# Side-chain swaps in a nanobody designed against SarZ

The starting design was a 124-residue nanobody (VHH), modelled against a largely helical surface of the bacterial HTH-type transcriptional regulator SarZ. All structures and binding effects described here were computed, and none was measured in a laboratory.

Target sequence: MESLQLKNQLCFPIYALSRLITTLYRPHLEKLGLTYPQYLVLLVLWENEEICVRDIGELLWLDSGTLTPLLKRMEENGFIKRFRSTQDERHMLIRLSEQGNKMKEKARIIPQTLKTELEIEEEELYAHQKEFCKLLSIVSAKSKNRSKKKRESK

Starting nanobody: QVQLVESGGGLVQAGDSLRVSCAGSGFTFRVYDMGWFRQAPGKEREFVASISNKGSTDYADSVRGRFTISRDNAESMMYLQMNSLKPEDTAVYYCAAGPPSPEGSGLEGLYYYWGQGTQVTVSS

Predicted starting complex, target first:
Amino acid sequence: MESLQLKNQLCFPIYALSRLITTLYRPHLEKLGLTYPQYLVLLVLWENEEICVRDIGELLWLDSGTLTPLLKRMEENGFIKRFRSTQDERHMLIRLSEQGNKMKEKARIIPQTLKTELEIEEEELYAHQKEFCKLLSIVSAKSKNRSKKKRESK
Amino acid sequence: QVQLVESGGGLVQAGDSLRVSCAGSGFTFRVYDMGWFRQAPGKEREFVASISNKGSTDYADSVRGRFTISRDNAESMMYLQMNSLKPEDTAVYYCAAGPPSPEGSGLEGLYYYWGQGTQVTVSS
């Protein structure tokens, strides 16, 4: 049955690409003691030194079940500090530690290095990013509509 | 509790100007991309304008040159200045917020949070 052949799975290249991109990052991130998800959290924090956990999850498209253990390990490794907001104790805030802030300079070369390794023209890379964002929008909209439809039918 | 609340809608004559506002609360406003969408009766919701967390703007072709989007991160406010209004601009205008995207201006599915809308009516 051709519809069940791996080569005919339209979304499989996206899955494989996601895994392979993290492999490209690995040699550079291991030198810094980081995993790829930890690196993504640091990217958010280097732009926004203090931010609540919910916003990190929204920015990275991660749910709390994934994000909470990730942040706990980062705190244990000394990259961040977690604390409750004094204004609303339901909100957990994340701040860079001194070590986490200093890591920004060590990581600065990583995006440039990976662009060079891929040998993709910047214009073409930007065009691919646009197409991925379009797909992300379509899939996200379908997920939201399905959840909304369930609530309304009950 | 994330809230986006639009205000400033109303009834105006063709050619007039109107400014609508969006107040955001319950999230860190400055880290999100913001946008305006609109929906006329019986039509699909459409993109109007967006402003990134860094201040970069984009506009639908139908409003380019007439509408100006802006934001005030200190007050957690976004604005849409609508000049030279036409009857075809009549719609409910919605404020939206989502994670930053290099191309996400018109991509409705990238916006997580939405307001309830404010009605803008432009009579001939």

Residues are numbered sequentially along each chain, without an antibody numbering scheme. The nanobody's first binding loop, CDR1, formed hydrogen bonds with target Asn48, Arg54 and Asp55, while Lys54 in CDR2 made a salt bridge with target Glu47. The long CDR3 loop lay against target Glu58, Leu59 and Trp61 and followed a helical stretch of SarZ from Gln129 to Lys144.

Each round made swaps in the current lead, meaning the best nanobody so far, and was judged against it.

## Round 1

Proline 102 was changed to serine and tyrosine 112 to methionine, both in CDR3. Pro102 had rested against target Gln129 and Cys133. Tyr112 had touched target Glu58, Trp61 and Lys144, with a hydrogen bond to the Glu58 backbone.

The variant was predicted to bind much more weakly and was dropped. It had no reliable pose, so its contacts could not explain the result. Losing either proline's rigidity or tyrosine's flat ring may have contributed.

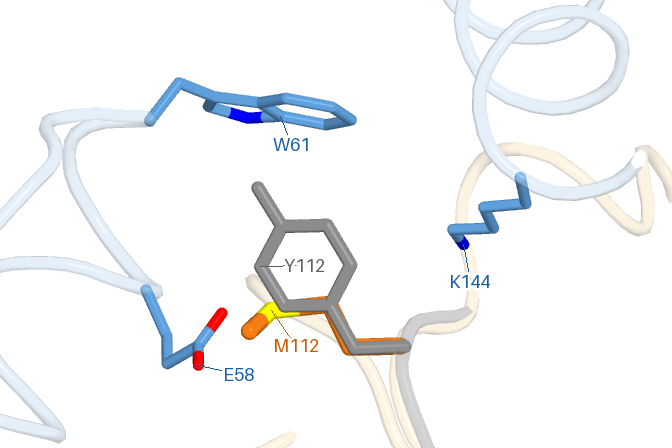
Tyrosine 112 to methionine, overlaid on the earlier pose, with the old side chain gray, the new one orange, and target Glu58, Trp61 and Lys144 blue. The close-ups each come from a single predicted structure, whose polar contacts are dashed; a bond that most other predictions lack is treated as absent in the text.

## Round 2

The swaps were glycine 26 to aspartate in CDR1 and leucine 107 to glutamate in CDR3. The Gly26 backbone had hydrogen-bonded to target Arg54, and Leu107 had covered target Cys133, Lys134 and Ser137.

Together they were computed to be strongly unfavorable, and the starting design remained the current lead. The new contacts were uncertain. Both sites lay near positive target residues, but the cost of partly burying an acid may have outweighed any attraction.

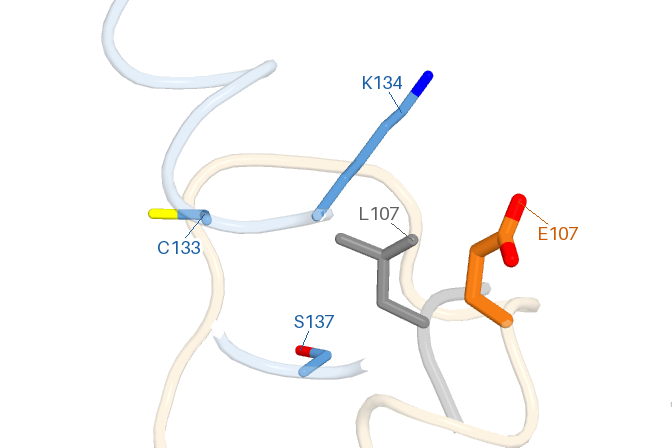
Leucine 107 to glutamate, beside target Cys133, Lys134 and Ser137.

## Round 3

In CDR3, glycine 109 went to proline and tyrosine 112 to proline. The Gly109 backbone had hydrogen-bonded to target Ser137, Ser140 and Lys144, while Tyr112 had lain against target Glu58, Trp61 and Lys144.

This pair was expected to hurt binding badly and was discarded. No dependable pose emerged. Proline restricts the backbone and lacks an amide hydrogen, so either swap could have distorted the loop.

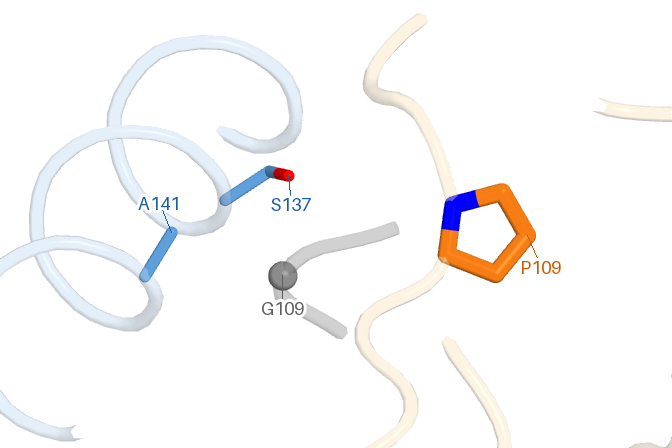
Glycine 109 to proline, placed on the earlier pose near target Ser137 and Ala141.

## Round 4

Glutamate 103 to serine was combined with leucine 107 to arginine. In CDR3, Glu103 had touched target Lys130, and Leu107 had sat farther along the same target helix.

The combination was predicted to weaken binding greatly and was not kept. The variant could not be placed reliably, though a long, charged arginine plausibly fitted poorly where leucine had been.

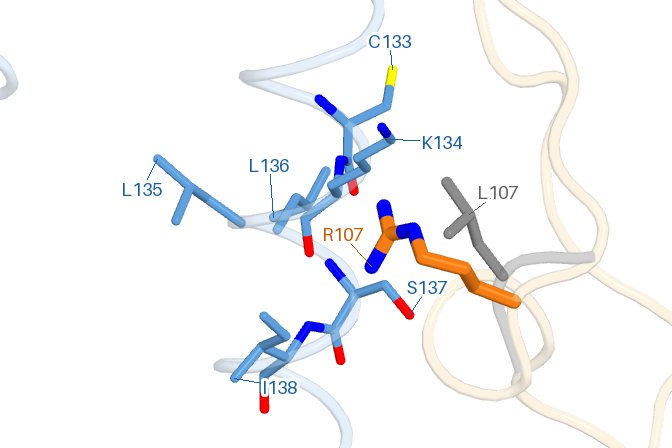
Leucine 107 to arginine, overlaid on the earlier pose along target Cys133 through Ile138.

## Round 5

This round changed tyrosine 32 to threonine and glycine 109 to asparagine. Tyr32, in CDR1, had leaned on target Asp55 and Glu58 and hydrogen-bonded to Asp55. Gly109 had made backbone hydrogen bonds to target Ser137, Ser140 and Lys144.

Much weaker binding was predicted, leaving the current lead unchanged. The resulting contacts were unresolved. Threonine may have been too short to replace the ring, or asparagine may have crowded the target helix.

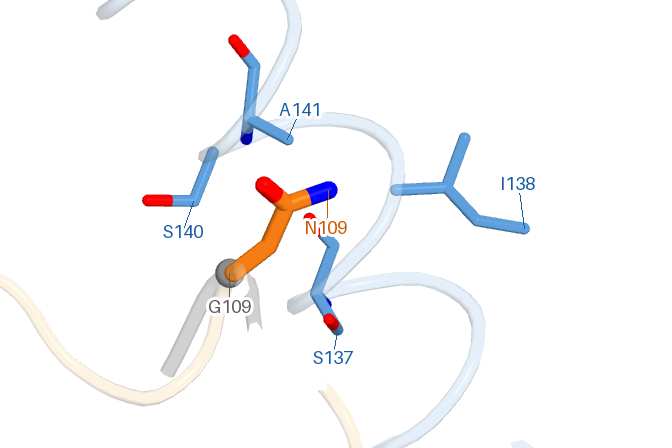
Glycine 109 to asparagine, set on the earlier pose beside target Ser137, Ser140 and Ala141.

## Round 6

Tyrosine 32 was swapped to lysine and glutamate 108 to isoleucine. Tyr32 had engaged target Asp55 and Glu58, whereas Glu108 in CDR3 had only grazed target Ser137.

The swaps were computed to be highly unfavorable and were set aside. No trustworthy pose was available. Lysine might seem a natural partner for the target's acids, but it lacks tyrosine's broad packing surface. An effect of Ile108 could not be excluded.

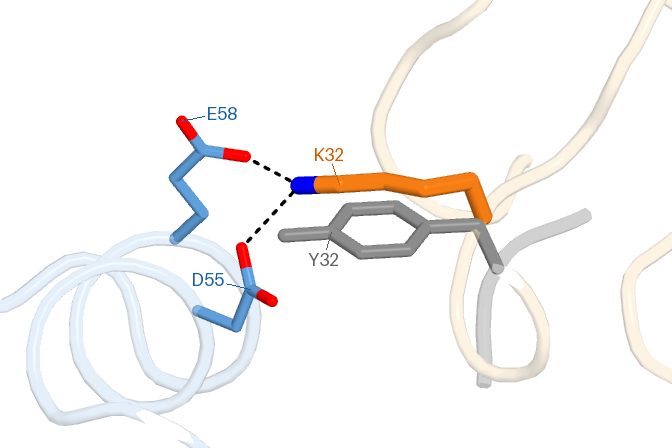
Tyrosine 32 to lysine, with target Asp55 and Glu58.

## Round 7

Glutamate 103 to aspartate accompanied leucine 107 to arginine. Glu103 had contacted target Lys130, and Leu107 had met target Cys133, Lys134 and Ser137.

This variant was predicted to bind far more weakly and was rejected. Its placement was uncertain. Arg107 had now fared poorly whether position 103 kept its charge or lost it, which cast suspicion on the arginine without isolating it.

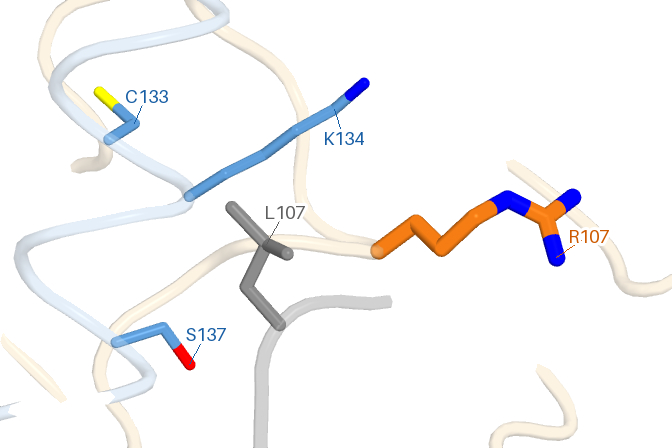
Leucine 107 to arginine, superimposed on the earlier pose with target Cys133, Lys134 and Ser137.

## Round 8

Two CDR3 residues changed, leucine 107 to glycine and leucine 110 to tyrosine. Leu107 had lain over the target helix around Cys133, and Leu110 had nestled against target Trp61, Leu136 and Ser137.

The changes were expected to hurt severely, so the current lead stood. With no reliable pose, the cause remained open. Glycine removed a nonpolar side chain, while tyrosine may have pushed a hydroxyl into a largely hydrophobic patch.

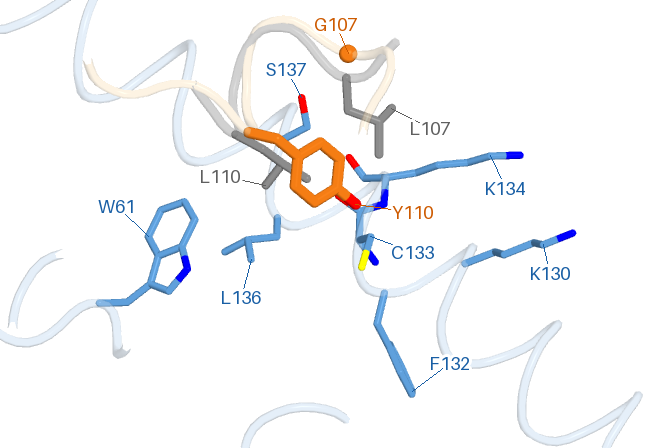
Leucine 110 to tyrosine and leucine 107 to glycine, on the earlier pose near target Trp61, Cys133, Leu136 and Ser137.

## Round 9

The swaps were tyrosine 32 to isoleucine and leucine 107 to alanine. Tyr32 had faced target Asp55 and Glu58, and Leu107 had touched target Cys133, Lys134 and Ser137.

They were predicted to weaken binding sharply and were abandoned. New contacts could not be assigned. Both replacements were nonpolar but smaller, suggesting that reach and shape mattered at one or both sites.

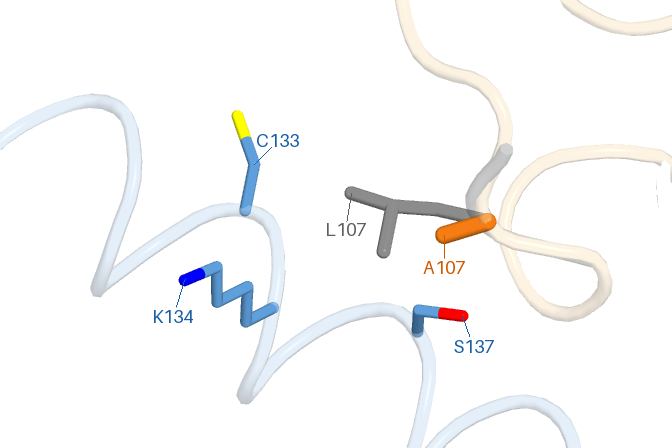
Leucine 107 to alanine, overlaid on the earlier pose by target Cys133, Lys134 and Ser137.

## Round 10

Near the end of CDR3, tyrosine 111 went to glutamate and tyrosine 113 to asparagine. The Tyr111 backbone had hydrogen-bonded to target Lys144. Tyr113 had rested on target Glu58 and hydrogen-bonded to it.

The pair was computed to be very unfavorable and was not retained. The pose was unreliable, but removing these aromatic rings may have changed how the loop folded.

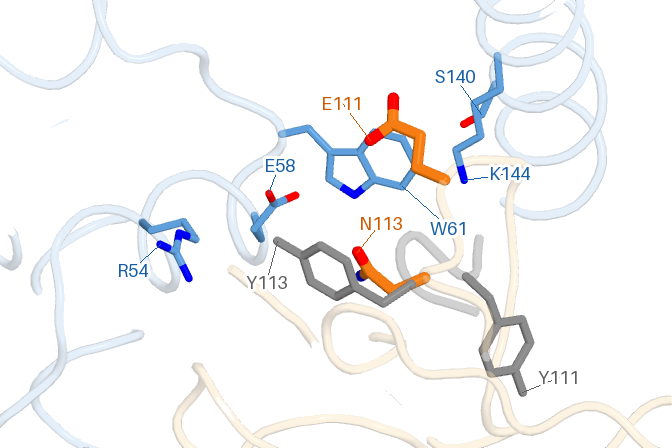
Tyrosine 111 to glutamate and tyrosine 113 to asparagine, on the earlier pose with target Arg54, Glu58 and Lys144.

## Round 11

Glycine 109 to valine was paired with tyrosine 111 to tryptophan. Both original residues had made backbone hydrogen bonds to target Lys144, and Gly109 had also reached target Ser137 and Ser140.

Predicted to bind much more weakly, the variant was discarded. It yielded no dependable contacts. The results with proline, asparagine and valine were consistent with little room at position 109, although each came with another swap.

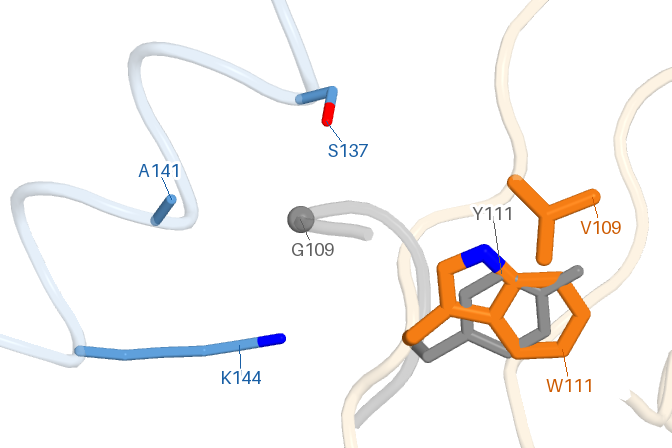
Glycine 109 to valine and tyrosine 111 to tryptophan, on the earlier pose beside target Ser137, Ala141 and Lys144.

## Round 12

Proline 99 was changed to asparagine and leucine 107 to glycine. Pro99, early in CDR3, had pressed against target Leu59 and Trp61, while Leu107 had covered target Cys133, Lys134 and Ser137.

The swaps were expected to hurt, though less severely than the earlier pairs, and were not adopted. The pose was again uncertain. Both changes probably reduced nonpolar contact and loosened the loop.

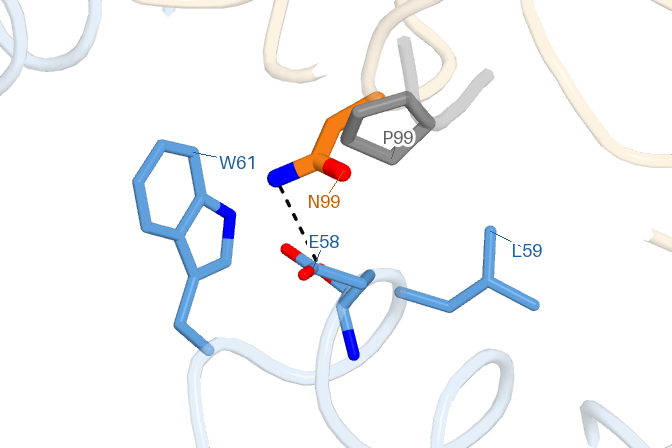
Proline 99 to asparagine, near target Glu58, Leu59 and Trp61.

## Round 13

Within CDR1, glycine 26 went to glutamine and tyrosine 32 to tryptophan. The Gly26 backbone had bonded to target Arg54, and Tyr32 had met target Asp55 and Glu58.

Binding was predicted to weaken greatly, and the starting design was still the current lead. No reliable pose explained the loss. Tryptophan's bulk and missing hydroxyl may have mattered, or position 26 may have needed glycine's flexibility.

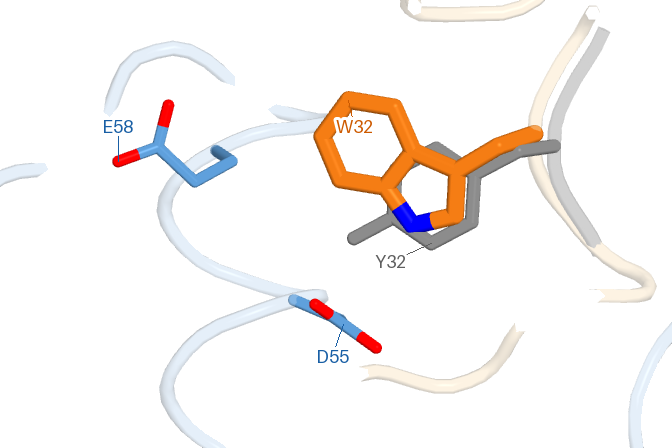
Tyrosine 32 to tryptophan, beside target Asp55 and Glu58.

## Round 14

The swaps were glutamate 103 to isoleucine and tyrosine 112 to phenylalanine. Glu103 had touched target Lys130. Tyr112 had contacted target Glu58, Trp61 and Lys144 and hydrogen-bonded to the Glu58 backbone.

This variant was predicted to bind more tightly and became the current lead, carrying both swaps forward. Ile103 still rested on target Lys130. Phe112 lay against target Glu58 and Trp61 without the hydrogen bond, which was apparently dispensable. Isoleucine may have suited the hydrocarbon stem of the lysine, but neither swap could be credited alone.

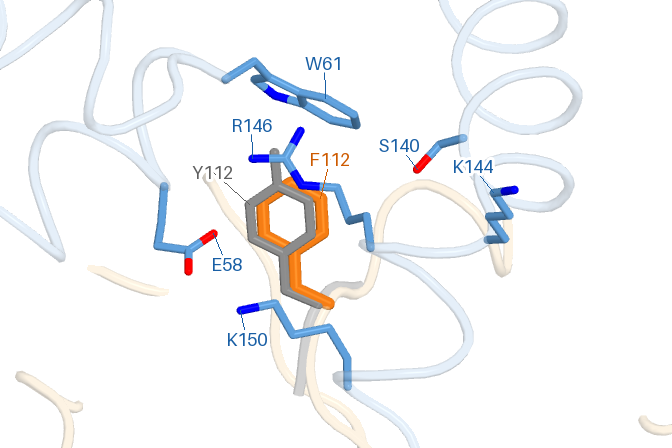
Tyrosine 112 to phenylalanine, with target Glu58, Trp61, Ser140 and Lys144.

## Round 15

Leucine 110 was changed to phenylalanine and tyrosine 113 to arginine. In the current lead, Leu110 had touched target Trp61, Leu136 and Ser137, and Tyr113 had hydrogen-bonded to target Glu58.

The pair was predicted to strengthen binding, and both swaps joined the current lead. Phe110 kept leucine's contacts and also reached target Cys133. Arg113 formed a salt bridge with target Glu58, despite lying near the like charge of target Arg54, and nanobody Tyr32 gained a hydrogen bond to the same glutamate. Fuller hydrophobic packing, the new charge pairing or both could account for the gain.

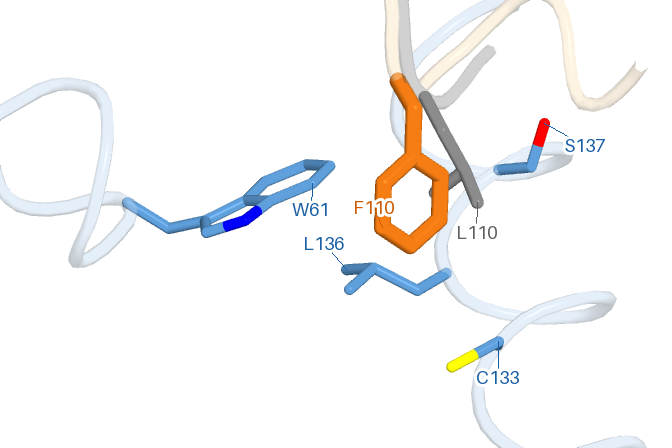
Leucine 110 to phenylalanine, among target Trp61, Cys133, Leu136 and Ser137.

## Round 16

Proline 99 to leucine was combined with phenylalanine 112 to leucine. In the current lead, Pro99 had touched target Leu59 and Trp61, and Phe112 had contacted target Glu58, Trp61 and Lys144.

The result was computed to be strongly unfavorable, and neither swap was kept. Leu99 retained proline's contacts and added target Glu58, but Leu112 lost target Trp61 and Lys144. Nanobody Val31 and Tyr32 lost their packing against target Leu59 and Glu58, respectively, although the nanobody's Tyr111 backbone gained a hydrogen bond to target Lys144. Losing the aromatic ring or proline's constraint may have shifted how both loops sat.

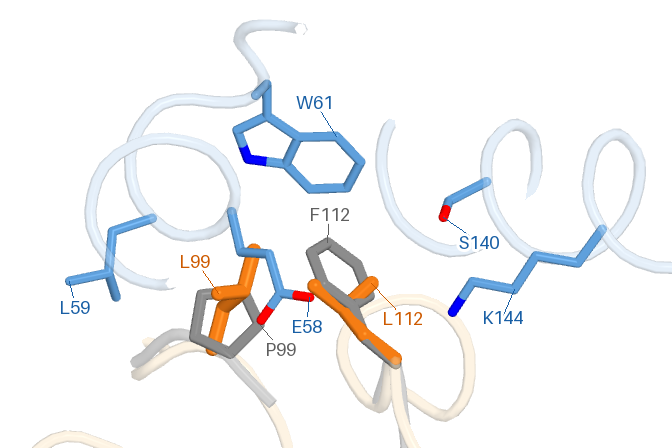
Proline 99 to leucine and phenylalanine 112 to leucine, near target Glu58, Leu59, Trp61 and Lys144.

## The resulting design

The best design came from round 15 and carried glutamate 103 to isoleucine, leucine 110 to phenylalanine, tyrosine 112 to phenylalanine and tyrosine 113 to arginine. It was predicted to bind much more tightly than the starting nanobody, with moderate confidence in the modelled interface.

Final nanobody: QVQLVESGGGLVQAGDSLRVSCAGSGFTFRVYDMGWFRQAPGKEREFVASISNKGSTDYADSVRGRFTISRDNAESMMYLQMNSLKPEDTAVYYCAAGPPSPIGSGLEGFYFRWGQGTQVTVSS

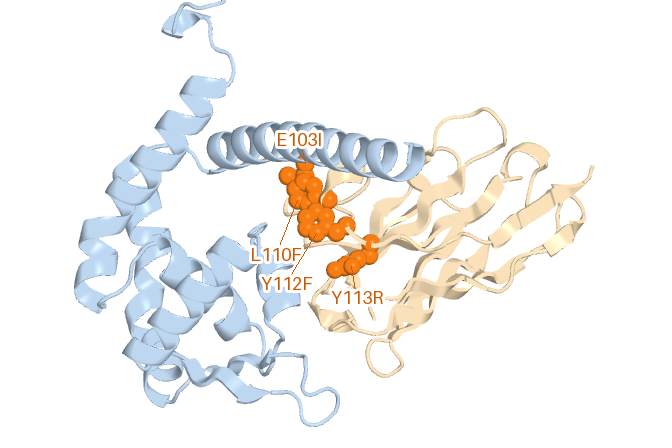
The whole final complex, with SarZ pale blue, the nanobody pale orange and the side chains that differ from the start as orange spheres.

The predictions favored a nonpolar CDR3 face against SarZ. Nanobody Pro99, Phe110 and Phe112 gathered around target Trp61, while Pro102, Ile103 and Leu107 lined the target helix from Gln129 to Ser137. Glycine at binder position 109 supplied backbone hydrogen bonds to that helix. The target's acidic Asp55 and Glu58 were matched by polar partners, namely nanobody Thr28, Tyr32 and the positively charged Arg113.

Because every swap came in a pair, preferences at single positions remain inferences. Within that limit, the predictions favored keeping Tyr32 and Pro99, and avoiding charged or very small residues at 107, any side chain at 109 and nonaromatic residues at 112.